Designing a nanobody against a HicB-like antitoxin

A tryptophan on a helix marks the site studied here, where it lies among small and nonpolar neighbors, beside strands that carry histidines, an aspartate and another tryptophan. The target is a HicB-like antitoxin domain-containing protein from Chloroflexota, and the binder is a nanobody. Every structure and binding effect below is a computed prediction, and none has been measured.

Target sequence: MGSVVAKRELVQRFEVVFEPDEDGGFHVYVPVLKGCHSWGATRAEARNQIREAIELWLETAREQGIPIPDRETVEVSSA

Starting nanobody: QVQLVESGGGVVQTGDSLMLSCTVSGHTSSILIMGWFRQTPRKQREFVAAISKYDGDTIYGNSVKGRFTVSRDNAKNMVYLRMNSLKPEDTAVYFCAVGGGVFVGDEPVATLAYWGQGTQVTVSS

Here is the predicted structure of the unmutated complex.
């Protein structure tokens, strides 16, 4: 139960990239979190796996004092 | 189910080179990190080197930096450890290990669920 502005810190959003894997399924990774990769046989499975990988990455970074990269979204004009 | 078989161990002289191989078979699609560890009788298992399956990032233990090189061949499901300039202190049983996990900074954080039986490397003075 969060006691801080827990909603923002309890729910974080990361963009992920899905790529078809040569061995079948999907390779998925988080560009802003270096070293955060996973794989799933289906897109849905890969999404679940990368969520777990992100959670591990963040927990480890916190324990080791590694800052989480700051992020924001920037709108650009479509051609 | 993943099976690991190391090969390439043996008895060599100080200054020699040796290459260890690890064949990874079975359900390998979910393997994300592949690494090498070593064990002497009196010490805790020591991290030697690791490589990321997908982006090929590597990290090395301080005692082997500049002398050892980890590499992989994803098509053959193999991981290698090239050991150059071997010293008596490198004498150990070397284990291949693989599993899930992430690299955070310069450290792999892995659930290395699968381990080989180990291969002995002995470096004579």
């Amino acid at each position: 139960m969060g006691s801080v502005v827990a909603k923002r810190e309890l729910v974080q959003r990361f963009e992920v990239v899905f790529e078809p894997d040569e061995d079948g399924g999907f390779h998925v990774y988080v560009p802003v979190l270096k070293g955060c990769h996973s794989w799933g046989a289906t897109r849905a499975e890969a999404r679940n796996q990368i969520r777990e990988a992100i959670e591990l990455w963040l927990e480890t970074a916190r324990e080791q004092g590694i800052p989480i990269p700051d992020r924001e979204t920037v709108e650009v004009s479509s051609a | 189910q993943v099976q690991l078989v190391e090969s390439g161990g043996g008895v060599v002289q100080t200054g020699d080179s040796l290459m260890l191989s690890c064949t990874v078979s079975g359900h390998t699609s979910s393997i994300l990190i592949m690494g090498w560890f070593r064990q002497t009788p009196r010490k805790q298992r020591e991290f030697v080197a690791a490589i990321s399956k997908y982006d090929g990032d590597t990290i090395y233990g301080n005692s082997v930096k500049g002398r050892f090189t980890v590499s992989r061949d994803n098509a053959k499901n193999m991981v290698y450890l090239r050991m150059n300039s071997l010293k008596p202190e490198d004498t150990a049983v070397y284990f291949c290990a693989v599993g899930g996990g992430v690299f955070v900074g310069d450290e792999p954080v892995a659930t290395l669920a699968y381990w080989g039986q180990g291969t002995q490397v002995t470096v004579s003075s």

Residues are numbered sequentially along each chain, without an antibody numbering scheme. At the start, the binder's CDR1 and CDR2 loops face the target's strands, while CDR3 lies along the helix bearing that tryptophan, Trp57. Each mutant is made from the current lead, the best design so far, and compared with it.

What is the expected binding outcome of S52E, in CDR2?

Result: Probably improved binding. The binder's Ser52 has no steady contact with the target, whereas the longer glutamate reaches the target's His37 and rests against it. That added contact plausibly explains the gain, and this mutant becomes the current lead.

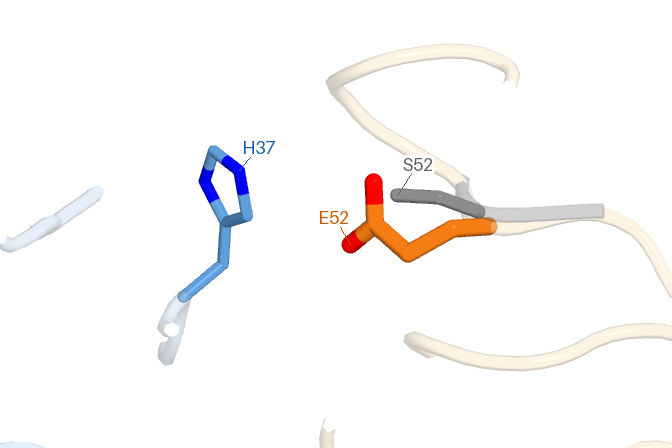
S52E beside the target's His37, with the old side chain in gray, the new one in orange and target residues in blue. Each close-up shows one of several predicted models, with close polar atoms joined by dashes; the text counts only contacts that most of the models share.

What does Y54W, also in CDR2, do to the binder's affinity for the target?

Result: It is predicted to lower it. The binder's Tyr54 lies against the target's His27 and His37 and hydrogen-bonds to its Asp21. Tryptophan keeps the histidine contacts, and the binder's Leu32 now meets His37 too, but the hydrogen bond is gone. A larger ring apparently cannot make up for the missing hydroxyl, so tyrosine stays.

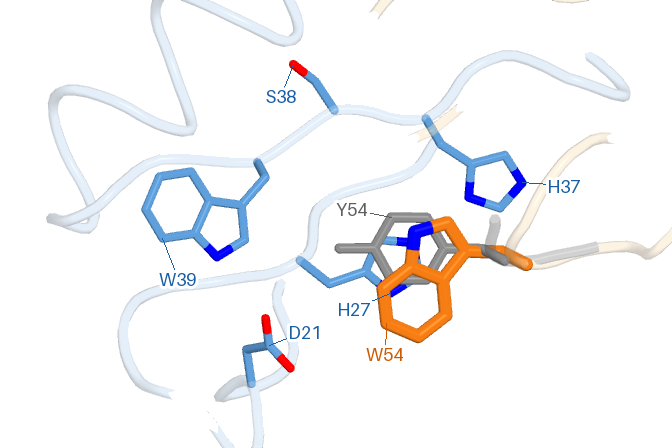
Y54W among the target's Asp21, His27 and His37.

In which direction does S29H, in CDR1, push binding?

Result: Nowhere; predicted binding stays about where it was. The binder's Ser29 hydrogen-bonds to the backbone of the target's Asp23 and touches its Trp39. Histidine does both and also leans on Asp23. There seems to be room for a larger residue but little reward, and the lead keeps serine.

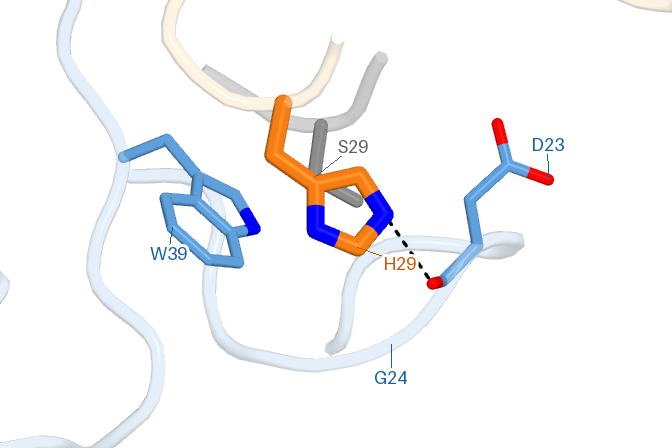
S29H with the target's Asp23, Gly24 and Trp39.

How would E52A+Y54L+G105Y change the interaction with the target?

Result: It would be expected to weaken it greatly. No reliable bound arrangement emerges. The mutations remove the CDR2 side chains that meet the target's His37, His27 and Asp21, and put a large ring at a CDR3 glycine that only grazes the target's Ile66. This mutant alone cannot separate their effects, and none is kept.

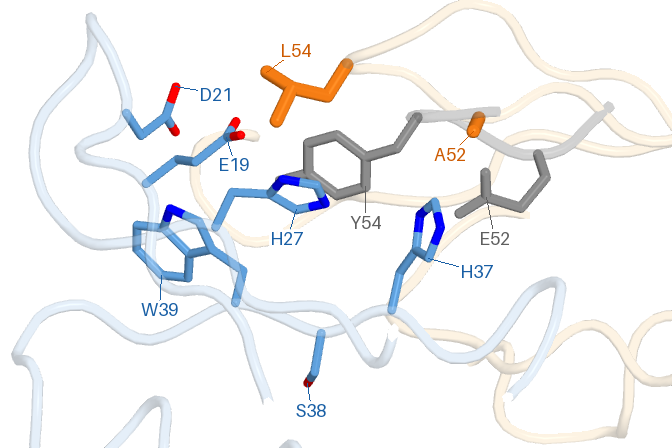
Y54L and E52A near the target's Asp21, His27 and His37.

How does E107A, in CDR3, compare with the current lead?

Result: It probably matches the lead. The binder's Glu107 hydrogen-bonds to the target's Gln64, which alanine hardly reaches. The bond seems to be worth little, perhaps because water serves both polar side chains about as well as they serve each other. The lead is unchanged.

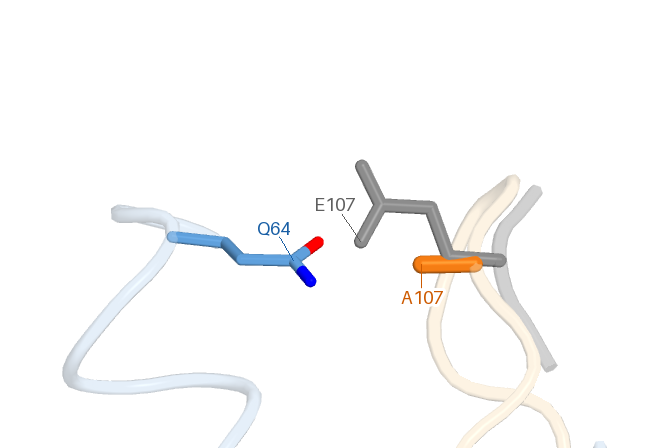
E107A beside the target's Gln64.

What binding outcome is expected from G101I, in CDR3?

Result: Probably much diminished binding. The binder's Gly101 only brushes the target's His37, yet with isoleucine the model cannot place the nanobody with confidence. So faint a contact does not explain the loss. The loop may need glycine's backbone freedom or its lack of bulk, and glycine stays.

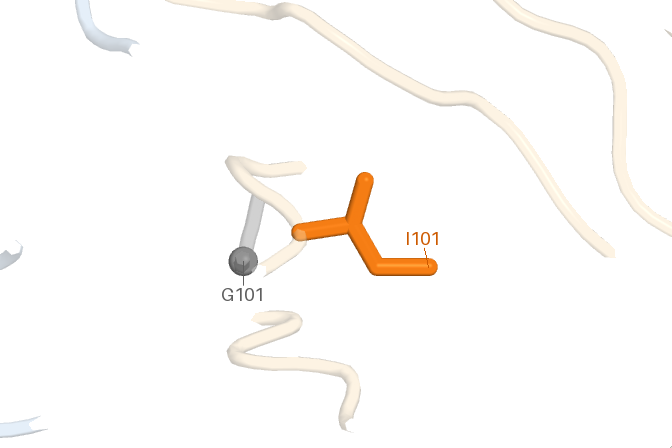
G101I, with no target residue close enough to be drawn.

What does V102Y, one position along, do to affinity?

Result: It lowers predicted affinity sharply. The binder's Val102 nestles among the target's Cys36, Ala53 and Leu56, a nonpolar patch that suits a compact hydrocarbon side chain. The tyrosine mutant has no dependable binding position, probably because the ring is too large for that space. Valine is retained.

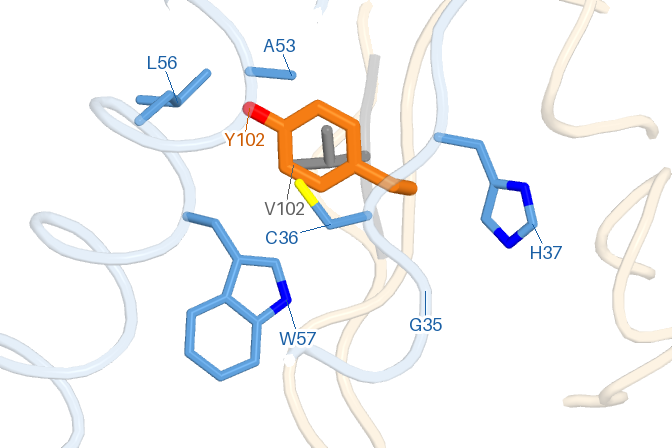
V102Y among the target's Cys36, Ala53, Leu56 and Trp57.

Which way does Y54A push binding?

Result: Far downward, by prediction. Alanine has neither the ring that lies against the target's His27 and His37 nor the hydroxyl that reaches its Asp21, and no convincing complex forms. Tryptophan did less harm, which suggests that the ring matters in addition to the hydrogen bond. Tyrosine stays.

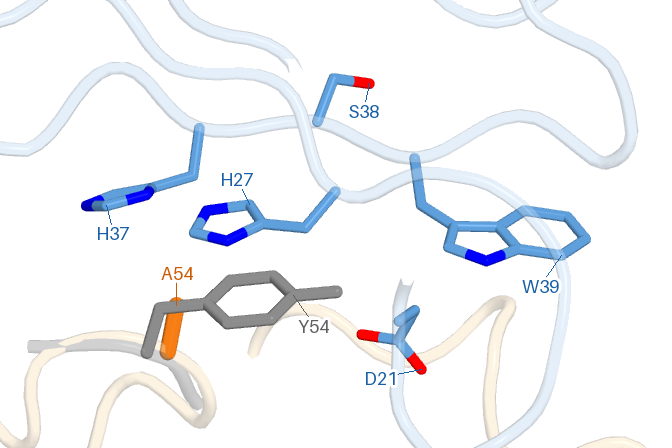
Y54A laid onto the earlier design's pose, with the target's Asp21, His27 and His37.

How would S29K+E52D+F103L, with a mutation in each CDR, change the interaction?

Result: It would likely weaken it. The binder's Lys29 trades serine's hydrogen bond for salt bridges to the target's Asp21 and Asp23, while staying against its Trp39. The binder's shorter Asp52, however, loses hold of the target's His37. In the lead, the binder's Phe103 uses its backbone to hydrogen-bond with the target's Gly35 backbone and Trp57, whereas leucine only skims the target's Lys34 and Gly35.

The binder also loses the hydrogen bonds from its Tyr54 to Asp21 and its Glu107 to Gln64, and the contact of its Val104 with the target's Ala61. The new salt bridges apparently do not cover these losses, though no single mutation can be blamed. All three are dropped.

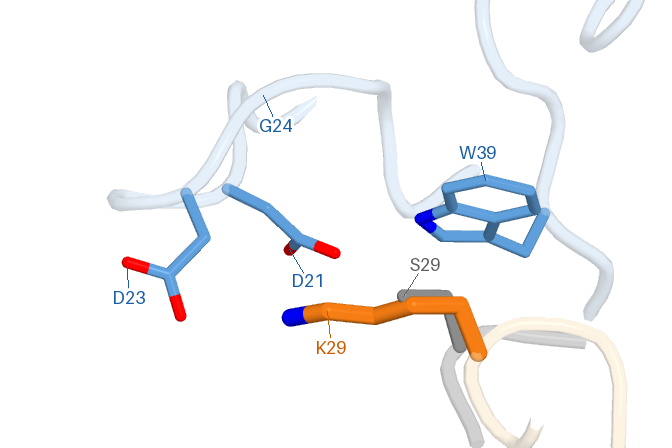
S29K with the target's Asp21, Asp23 and Trp39.

How does Y54L on its own measure up to the current lead?

Result: It probably underperforms the lead by a wide margin, with no trustworthy placement on the target. Leucine is sizeable and nonpolar, but it offers no flat face to the target's histidines and no hydrogen bond to its Asp21. This mutation could by itself account for the outcome of E52A+Y54L+G105Y, and it is not kept.

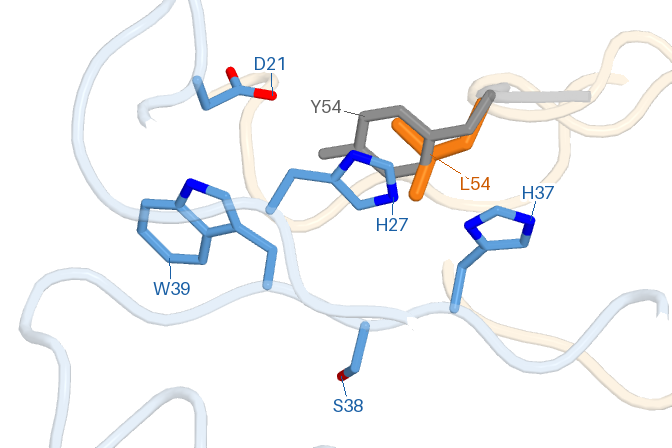
Y54L laid onto the earlier design's pose, near the target's Asp21, His27 and His37.

What is the expected outcome of S29R+S30L+V102N?

Result: Probably greatly diminished binding, and the model finds no settled complex. Both CDR1 serines, which touch the target's Trp39, become bulkier, while a polar amide replaces the valine facing the target's Cys36, Ala53 and Leu56. Burying asparagine there could be costly, but the effects cannot be told apart. The lead stands.

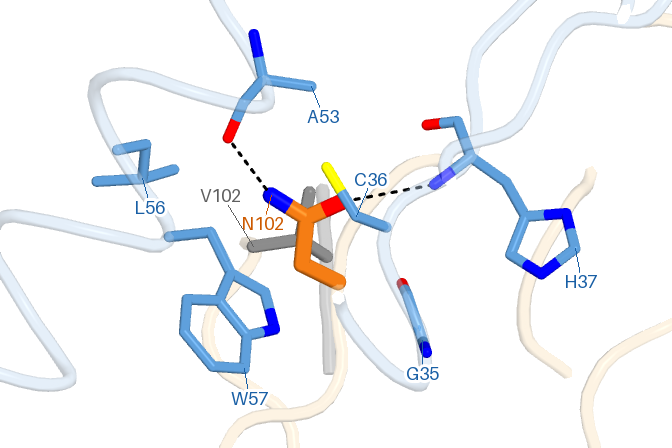
V102N among the target's Cys36, Ala53 and Leu56.

What does E107I do to the binder's affinity?

Result: It raises the predicted affinity. Isoleucine gives up glutamate's hydrogen bond to the target's Gln64 and settles against that residue instead. Alanine lost the same bond without gain or penalty, so the benefit likely comes from a nonpolar side chain large enough to cover part of the glutamine. This mutant becomes the current lead.

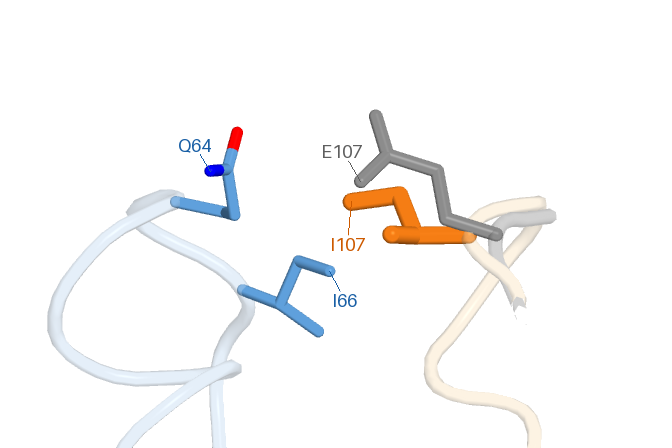
E107I beside the target's Gln64 and Ile66.

In which direction does S29P+F103W+V109T push binding?

Result: Downward, according to the model. The binder's Pro29 still touches the target's Trp39. Tryptophan at binder position 103 keeps the backbone pairing with the target's Gly35 but loses the hydrogen bond to its Trp57. The binder's Val109 rests on the target's Leu56 and Thr60; threonine keeps the first contact and hydrogen-bonds to the second.

Meanwhile the binder's Leu32 gains contact with the target's His37 as its Glu52 loses it. The lost Trp57 bond or the added polarity beside Leu56 may contribute, but neither is tested alone. These mutations are set aside.

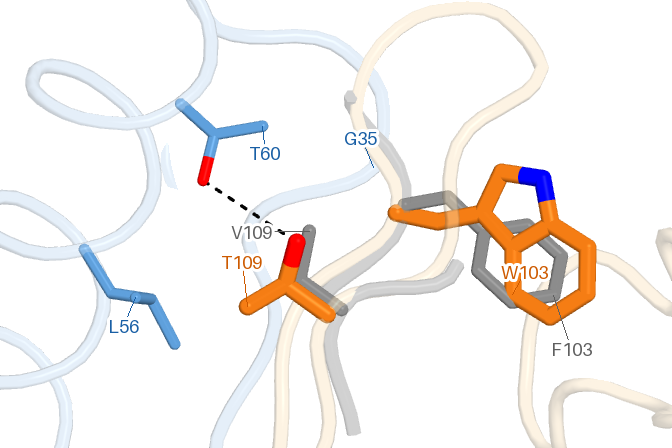
F103W and V109T with the target's Gly35, Leu56 and Thr60.

How would D106P+P108L+L112Y, all in CDR3, change the interaction?

Result: It would be expected to strengthen it. None of the original residues touches the target steadily, and of the new ones only the binder's Pro106 comes within light contact, at the target's Ile66. The binder's Ser29 also recovers its hydrogen bond to the target's Asp23 backbone, absent from the previous lead's model. These contacts explain little; moving the proline may favor the loop's bound shape. All three mutations enter the lead, with the credit undivided.

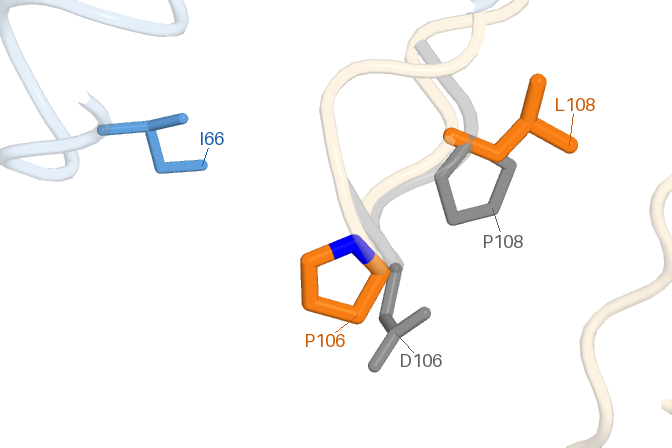
D106P and P108L near the target's Ile66.

How does V104T, in CDR3, fare against the current lead?

Result: It probably falls far short of the lead. The binder's Val104 sits against the target's Trp57, Thr60 and Ala61. Threonine has nearly the same shape and keeps the first two contacts, but loses Ala61. Swapping a methyl for a hydroxyl likely places a polar group where it sheds water without finding a partner. Valine stays.

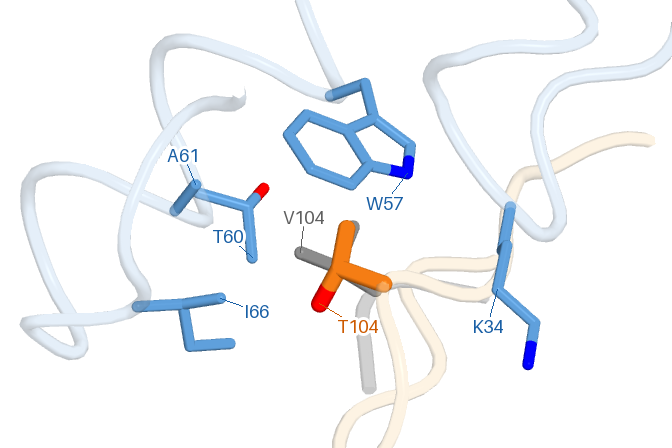
V104T against the target's Trp57, Thr60 and Ala61.

What binding outcome should be expected from D55E+G101R+F103Y?

Result: Probably far weaker binding, with no credible docking of the nanobody. The mutations lengthen the CDR2 aspartate that hydrogen-bonds to the target's His37, replace the CDR3 glycine with a long charged side chain, and add a hydroxyl to the residue paired with the target's Gly35. G101I makes the glycine substitution a suspect, though arginine is not tested alone. None is carried forward.

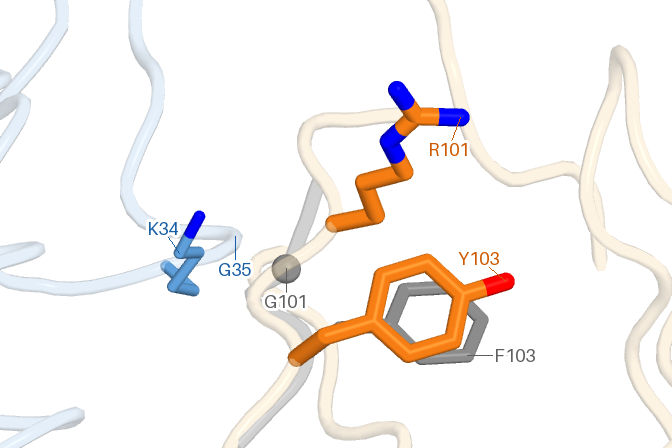
F103Y and G101R near the target's Lys34 and Gly35.

What does V104N do to affinity?

Result: It is predicted to lower it steeply. Valine's contacts with the target's Trp57, Thr60 and Ala61 give way to a complex too uncertain to interpret. Asparagine and threonine differ in shape but are both polar, which supports the inference that this spot needs a nonpolar side chain. The lead keeps valine.

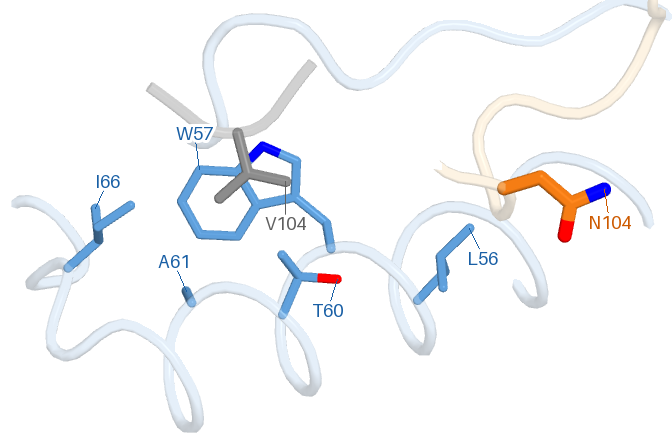
V104N laid onto the earlier design's pose, with the target's Trp57, Thr60 and Ala61.

Which way does Y54K move binding?

Result: Strongly downward, in the prediction. Lysine abandons tyrosine's contacts with the target's Asp21, His27 and His37 and forms a salt bridge with its Glu19. The nanobody shifts, so that its Ser29 loses the hydrogen bond to the target's Asp23, its Lys53 the salt bridge to Asp21, and its Asp55 the packing against His37. A flexible charged chain seems unable to hold the binder in place as the ring does, and tyrosine stays.

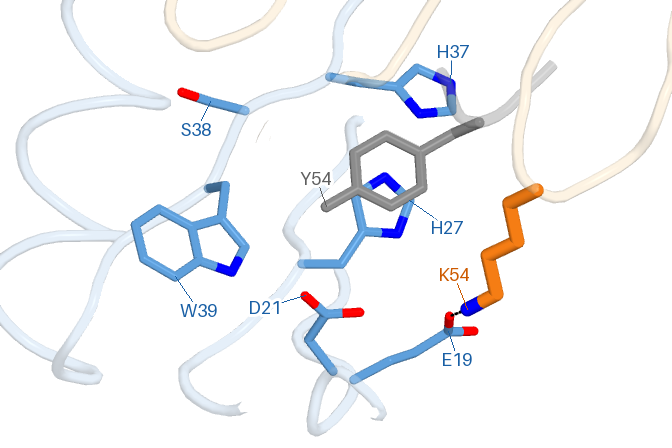
Y54K with the target's Glu19, Asp21, His27 and His37.

The best design overall carries S52E+D106P+E107I+P108L+L112Y. It is predicted to bind far better than the starting nanobody, and its interface is modeled with confidence.

Final nanobody: QVQLVESGGGVVQTGDSLMLSCTVSGHTSSILIMGWFRQTPRKQREFVAAIEKYDGDTIYGNSVKGRFTVSRDNAKNMVYLRMNSLKPEDTAVYFCAVGGGVFVGPILVATYAYWGQGTQVTVSS

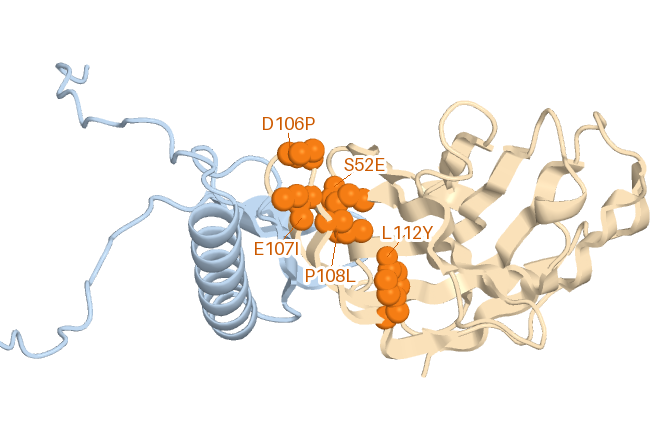
The whole final complex, with the target in pale blue, the binder in pale orange and the side chains that differ from the start as orange spheres.

Along the target's strands, the predictions favor an aromatic ring with a hydroxyl at binder position 54, covering the target's His27 and His37 and bonding to its Asp21. Tyrosine outperforms every replacement tried. Glutamate at binder position 52 and aspartate at 55 also engage His37, while the binder's Lys53 and Asp57 pair with the target's Asp21 and Lys34. Binder position 29, beside the target's Trp39, accepts either serine or histidine.

Along the target's helix, the predictions favor compact nonpolar side chains: valine at binder positions 102, 104 and 109, and isoleucine at 107 against the target's Gln64. They also favor keeping the binder's Gly101 and Phe103, whose backbone bonds to the target's Gly35 and Trp57, although position 103, like 109, is only mutated in combination. The binder's Pro106, Leu108 and Tyr112 help as a set. The changes to avoid are bulk at binder positions 101 and 102, polarity at 104, and any trade of the Tyr54 ring for a small, aliphatic or charged side chain, even one that brings a new salt bridge.